An isoleucine, set in a loop with cysteines close on either side, is the landmark of this site on a bacterial ferredoxin. Around it lie a proline-bearing loop and short helices that mix hydrophobic and charged side chains. The binder is an antibody Fv. All structures here are computed, and every verdict on binding comes from prediction rather than measurement.

Target: MNNQKPSEPDVELADCIECGVCADLCPDVFEMTDAGYVRVIPQPVYPKDCVDEAIKHCPADCIRWNPQAPAGDES

Starting design: VH: QVQLQQSGAELVRAGSSVKMSCKASGYTFTDYIMNWVKQRPGQGLEWIGYILPYIGTASYNEKFKGKTTLTVDRSSSTAYMQLRSLTSEDAAVYFCARLSSRRDPGGKIGFDSWGQGTTLTVSS VL: DIQMTQTTSSLSASLGDRVTISCRASQDISNKLNWYQQKPDGTVKLLIYYTNKLQSGVPSRFSGSGSGTDYSLTISNLEHEDIATYFCQQLSKLPWTFGGGTKLEIK

H: and L: mark the binder's heavy and light chains, each numbered sequentially; residues without a prefix belong to the target. At the outset, CDR-H2 covers V21, D24 and L25, CDR-H3 lies along P59, A60 and D61, and the light chain meets the stretch from A14 to C19, including that isoleucine, I17. Each design is built from the current lead and compared with it, beginning with the starting design.

Q: Does the binder bind the target better with H:R102Q?

A: No, about the same by prediction. This CDR-H3 arginine forms a salt bridge with D15 and a hydrogen bond to the A60 backbone. Glutamine loses both, but keeps the backbone-to-backbone bond with P59 and rests against P59 and A60. The positive charge appears dispensable. The current lead stands.

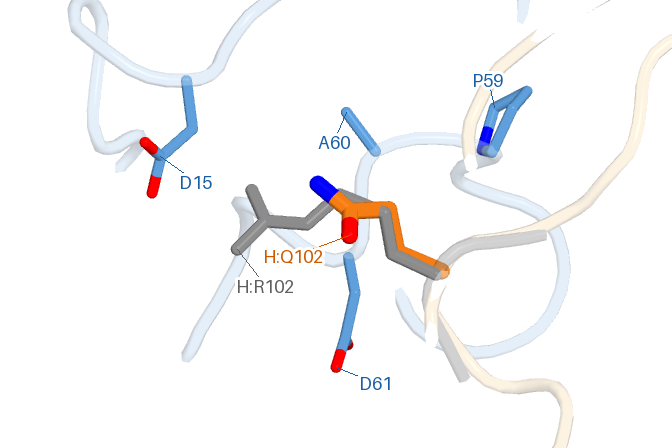
H:R102Q beside D15, P59, A60 and D61, with the old side chain gray, the new one orange and target residues blue. Throughout, dashed lines are the polar contacts of just the one model drawn; the discussion ignores those that don't recur across predictions.

Q: Are H:T57R and H:S101T together harmful or helpful?

A: Neither, apparently, in the model. In CDR-H2, arginine replaces a hydrogen bond to D24 with simple packing. In CDR-H3, threonine lies against P59 and bonds to its backbone, where serine only grazes it. Contacts also shift around V21 and C58. Gains and losses may cancel, and neither change is kept.

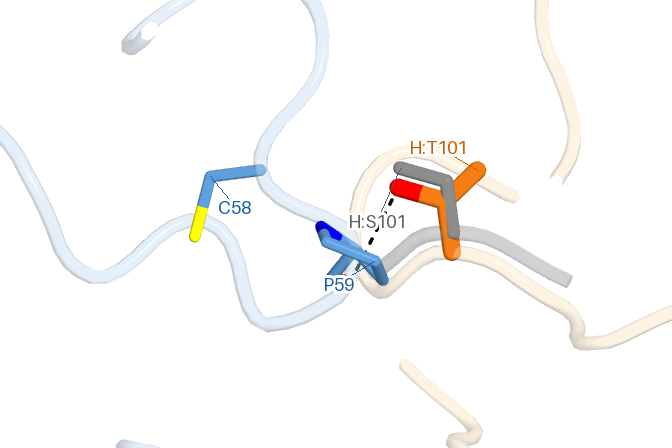
H:S101T with C58 and P59.

Q: If H:R102N and L:L91R were made, would binding to the target suffer?

A: Yes, predicted binding would suffer badly. No reliable pose emerges, so there are no new contacts to read. Since H:102 tolerates glutamine, suspicion falls on putting a charge at L:91, in CDR-L3 next to hydrophobic I17, though the pair cannot be separated. Both are dropped.

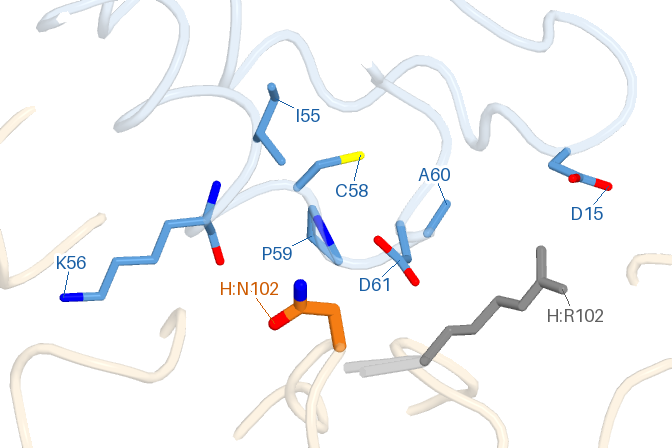
H:R102N laid onto the earlier design's pose, near D15, P59, A60 and D61.

Q: In what direction, if any, would H:I55W with H:R103Y move binding to the target?

A: Steeply downward, the model predicts. H:I55 normally sits against D24 and L25, while H:R103 lies along K56 and pairs with D61. Tryptophan may be too bulky, and tyrosine cannot form that salt bridge, but without a trustworthy pose either could be responsible. The current lead stays.

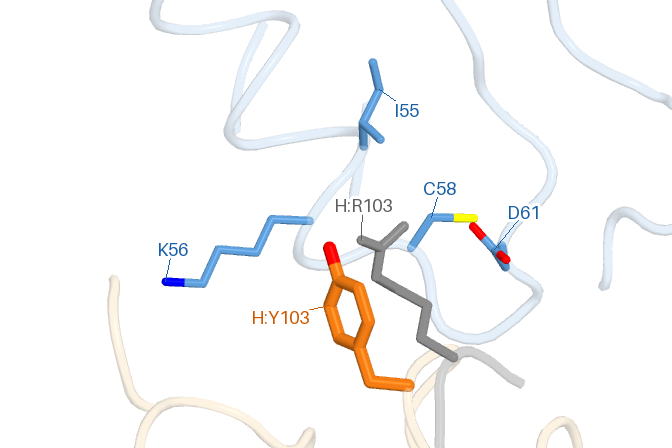
H:R103Y laid onto the earlier design's pose, near I55, K56, C58 and D61.

Q: Comment on whether H:D31N with L:K93G favours or disfavours binding to the target.

A: The pair favours predicted binding. The contacts do little to explain why. H:31, in CDR-H1, skims K56 and H57 before and after; L:93, in CDR-L3, still skims I17 and E18 but no longer reaches A35. Both changes remove a charge at the rim, and neither can be credited alone. This design becomes the current lead.

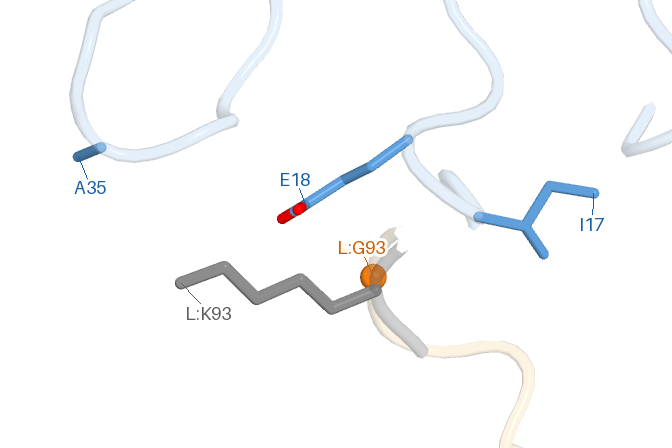
L:K93G with I17, E18 and A35.

Q: What's L:L91S likely to do to binding?

A: Likely diminish it greatly, according to the prediction. In the current lead, this leucine nestles against I17. With serine, the model finds no convincing placement for the antibody. A small polar group presumably cannot supply the hydrophobic cover that I17 needs. Leucine stays.

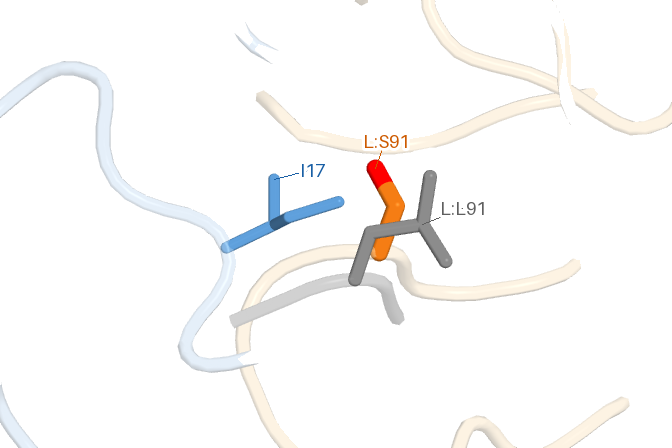
L:L91S with I17.

Q: Does the binder bind the target better with H:I109F?

A: No, it is predicted to bind far worse. This CDR-H3 isoleucine bridges I17 and P59, whereas phenylalanine holds only I17. L:L91 also loses I17, and H:R102 loses its bond to A60, although L:L94 gains E18. The rigid ring seems to disturb a close fit, so hydrophobicity alone is insufficient. The change is discarded.

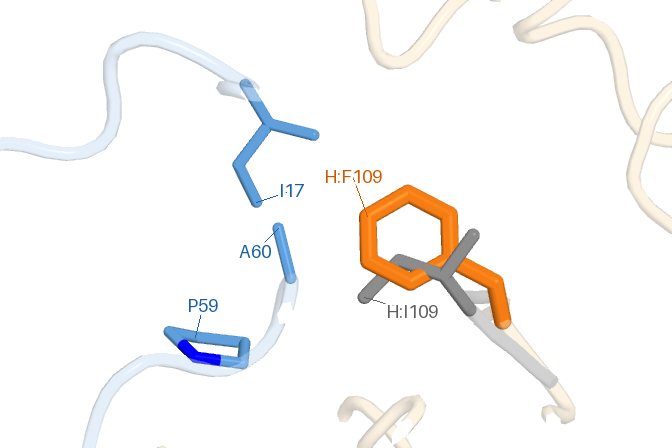
H:I109F with I17, P59 and A60.

Q: Is H:I109F combined with L:L94H harmful or helpful?

A: Very harmful, apparently: the prediction falls sharply and offers no dependable pose. Histidine puts a more polar ring where CDR-L3's leucine covers C19. Because the phenylalanine is already damaging alone, this says little about histidine except that it provides no rescue. Neither is kept.

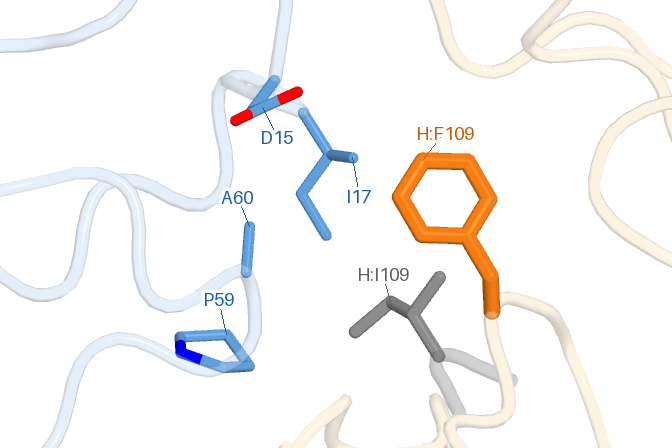
H:I109F with D15, I17, P59 and A60.

Q: If H:I33R and L:L91Y were made, would binding to the target suffer?

A: Yes, modelled binding would suffer severely, leaving the pose uncertain. H:I33, in CDR-H1, lightly brushes V21, so arginine would bring charge to a nonpolar patch. Tyrosine could crowd the space that L:L91 fills beside I17. Both explanations are plausible, and both changes are set aside.

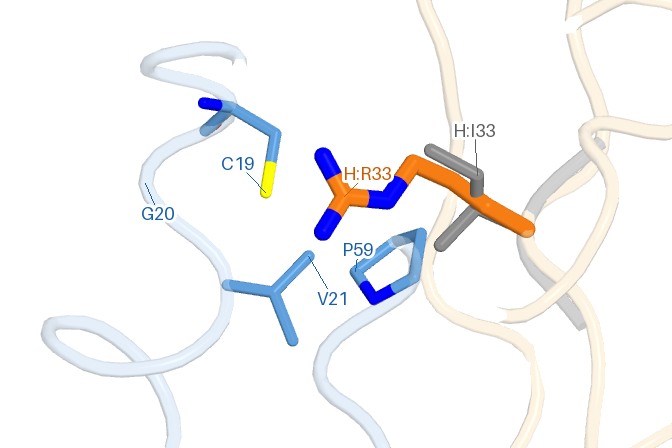
H:I33R laid onto the earlier design's pose, near C19, G20, V21 and P59.

Q: In what direction, if any, would H:I33L move binding to the target?

A: Upward, by prediction. Where isoleucine only brushes V21, leucine settles against both V21 and P59. The two side chains are the same size, but leucine branches farther from the backbone, which probably places its methyl groups closer to this nonpolar surface. The change joins the current lead.

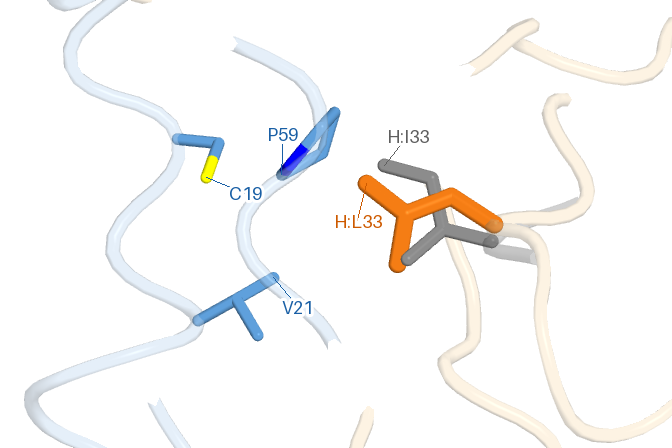
H:I33L with C19, V21 and P59.

Q: Comment on whether H:T57S favours or disfavours binding to the target.

A: It does neither in the model. Threonine has only a glancing contact with D24 in the current lead, and serine makes a hydrogen bond to it. Such a bond may add little because water serves an exposed carboxylate about as well. Threonine remains.

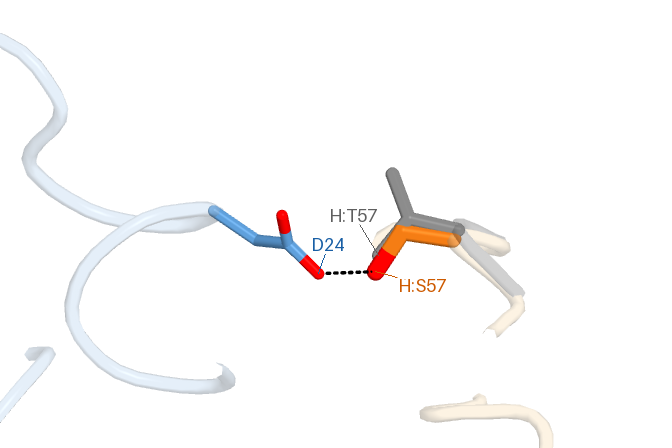
H:T57S with D24.

Q: What's H:N31R with H:L52V likely to do to binding?

A: Likely diminish it a great deal, the prediction suggests. Shortening H:L52 in CDR-H2 removes its packing on L25, leaving valine just within reach of V21. Arginine at H:31 merely skims H57 and brings positive charge near K56. Lost hydrophobic cover is a reasonable explanation, but the arginine may contribute. Neither is adopted.

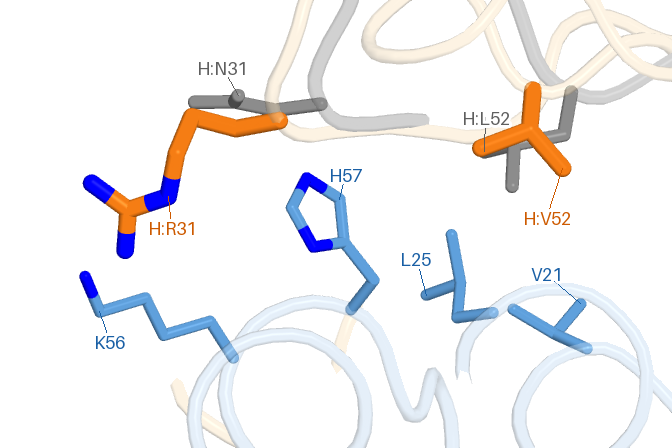
H:L52V and H:N31R with V21, L25, K56 and H57.

Q: Does the binder bind the target better with H:G56A and H:T57R?

A: No, the computed result is about the same. H:56 makes no lasting contact as glycine or alanine. Arginine at H:57 now lies against D24 and forms a salt bridge with it, yet the design gains nothing overall. As with serine, a polar link to D24 seems to count for little. The current lead is unchanged.

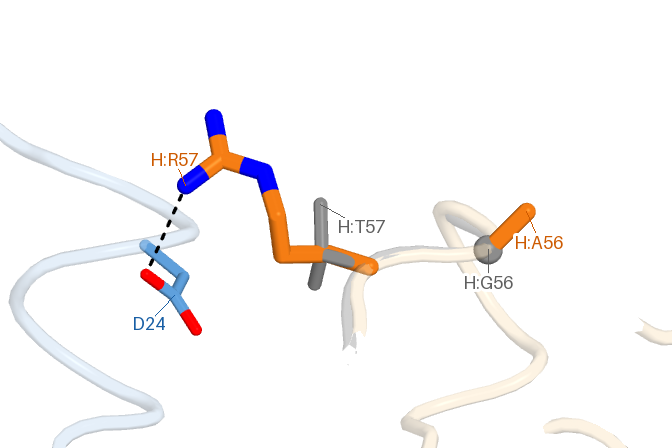
H:T57R and H:G56A with D24.

Q: Are H:N31A and H:Y54I together harmful or helpful?

A: Neither, apparently, as modelled. H:Y54 in CDR-H2 spans L25, E53 and H57 and hydrogen-bonds to E53; isoleucine retains only H57. Alanine at H:31 remains peripheral. Meanwhile H:L52 picks up V21 and H:T57 bonds to D24, which may compensate. The changes are not carried forward.

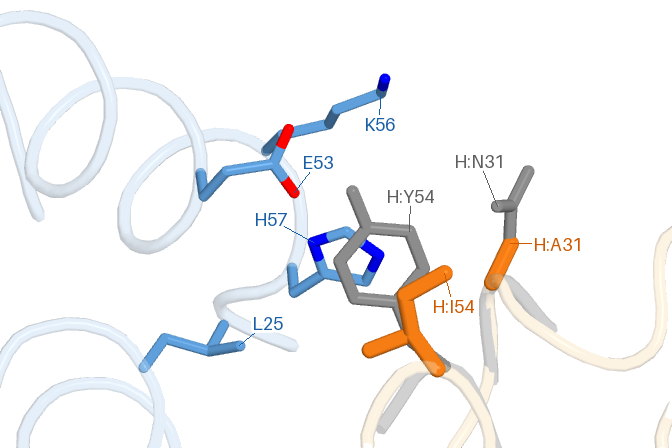
H:Y54I and H:N31A with L25, E53, K56 and H57.

Q: If H:I109F and L:S92P were made, would binding to the target suffer?

A: Yes, binding is expected to suffer heavily. Phenylalanine contacts I17 and A60 but again misses P59. Proline in CDR-L3 stays as marginal to C16, I17 and E18 as serine, while the hydrogen bond to the I17 backbone passes from L:W96 to L:G93. Phenylalanine's earlier showing could account for the drop. Both are left out.

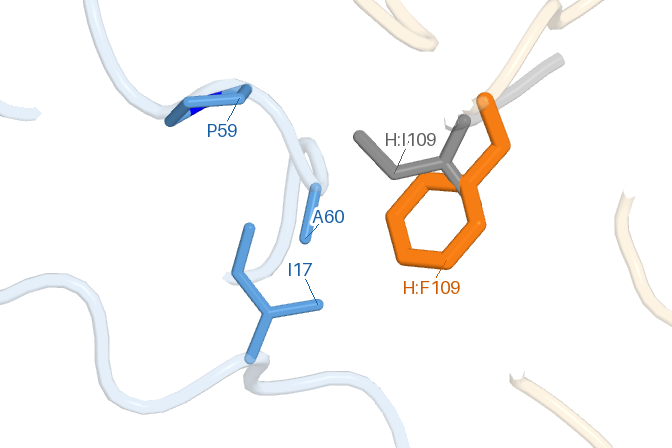
H:I109F with I17, P59 and A60.

Q: In what direction, if any, would H:Y50F with H:R102M move binding to the target?

A: Upward, the model says. Phenylalanine in CDR-H2 gives up the hydrogen bond to the C19 backbone but still covers C19 and V21. Methionine gives up the D15 salt bridge and the bond to A60, keeping the P59 backbone bond and packing on A60. H:R103 gains I55, while H:L33 loses P59. Nonpolar groups may suit these spots because they shed water more cheaply, though neither change is tested alone. Both enter the current lead.

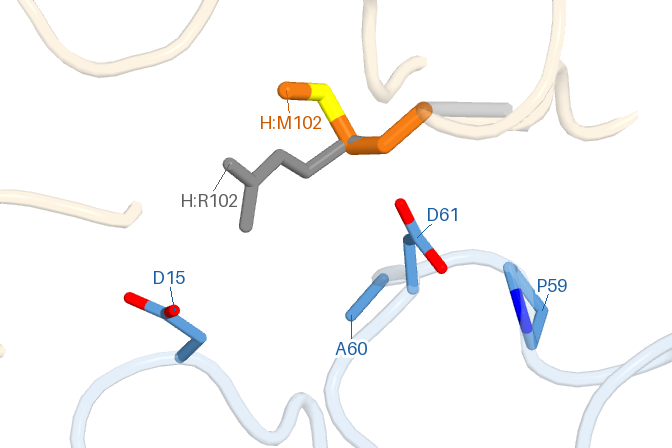
H:R102M with D15, P59, A60 and D61.

Q: Comment on whether L:W96S favours or disfavours binding to the target.

A: It strongly disfavours predicted binding. This CDR-L3 tryptophan covers I17 and C19 and hydrogen-bonds to the I17 backbone. Serine makes no consistent contact, and L:L91 also slips off I17; a new contact between H:I109 and A60 does not make up the loss. The indole probably supports its neighbour as well as gripping the loop. Tryptophan stays.

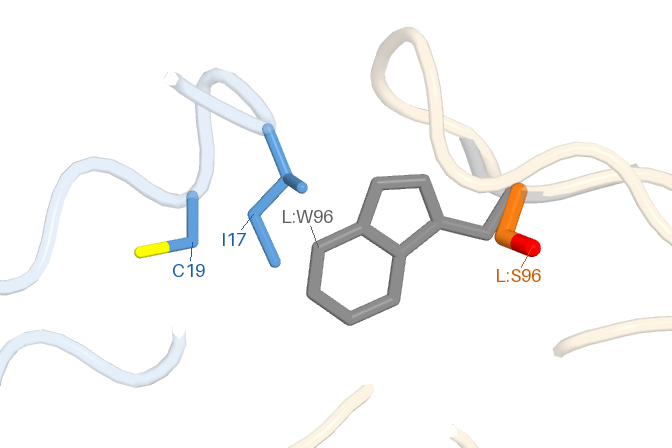
L:W96S with I17 and C19.

Q: What's H:F50Y with H:Y54P likely to do to binding?

A: Likely diminish it sharply, by prediction. Tyrosine at H:50 restores the bond to C19. Proline at H:54 loses L25 and E53 and keeps H57, while H:T30 gains a bond to H57 and H:L52 reaches V21. Isoleucine at H:54 loses the same contacts without an overall penalty, so proline's constraint on the backbone is a suspect, perhaps compounded by the reversal at H:50. Neither is kept.

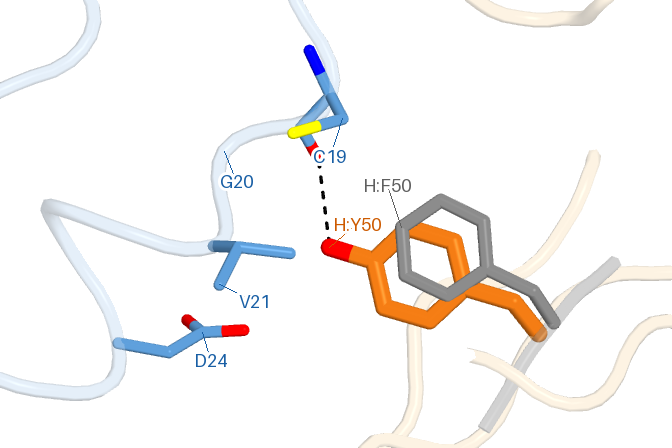
H:F50Y with C19, G20, V21 and D24.

The best design overall carries H:D31N, H:I33L, H:Y50F, H:R102M and L:K93G. It has a confidently modelled interface and is predicted to bind far better than the starting design.

Final design: VH: QVQLQQSGAELVRAGSSVKMSCKASGYTFTNYLMNWVKQRPGQGLEWIGFILPYIGTASYNEKFKGKTTLTVDRSSSTAYMQLRSLTSEDAAVYFCARLSSMRDPGGKIGFDSWGQGTTLTVSS VL: DIQMTQTTSSLSASLGDRVTISCRASQDISNKLNWYQQKPDGTVKLLIYYTNKLQSGVPSRFSGSGSGTDYSLTISNLEHEDIATYFCQQLSGLPWTFGGGTKLEIK

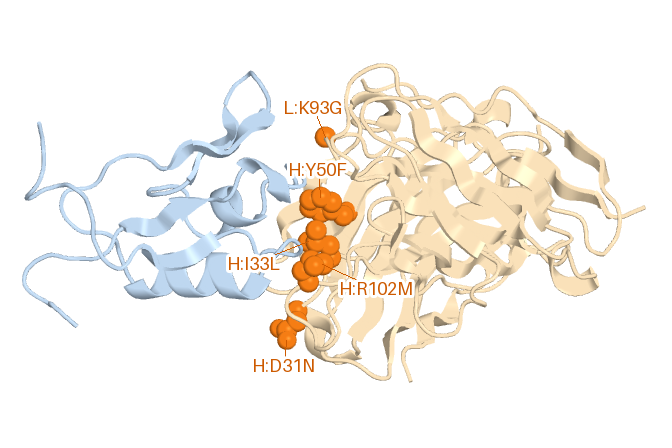
The whole final complex, with the target pale blue, the binder pale orange and side chains that differ from the start as orange spheres.

For this target, the predictions favour a closely fitted hydrophobic surface. Around I17, that means leucine at L:91, tryptophan at L:96 and isoleucine at H:109, which also reaches P59. Across C19, V21 and L25, they favour leucine at H:33, with phenylalanine at H:50 and leucine at H:52 supported only by paired changes. Methionine at H:102 fits beside A60 and preserves the backbone bond to P59.

The final model also places H:I55 and H:Y54 on L25, H:L99 on P59 and L:L94 on C19. L:K32 bonds to the A14 and C16 backbones, and H:R103 pairs with D61. None of these is tested alone.

The predictions give little reason to pursue charge pairing with D15 or D24, and H:57 accepts varied polar side chains. They argue against serine at L:91 or L:96 and phenylalanine at H:109. More tentatively, they discourage arginine at H:33 or L:91, a shorter side chain at H:52 and proline at H:54.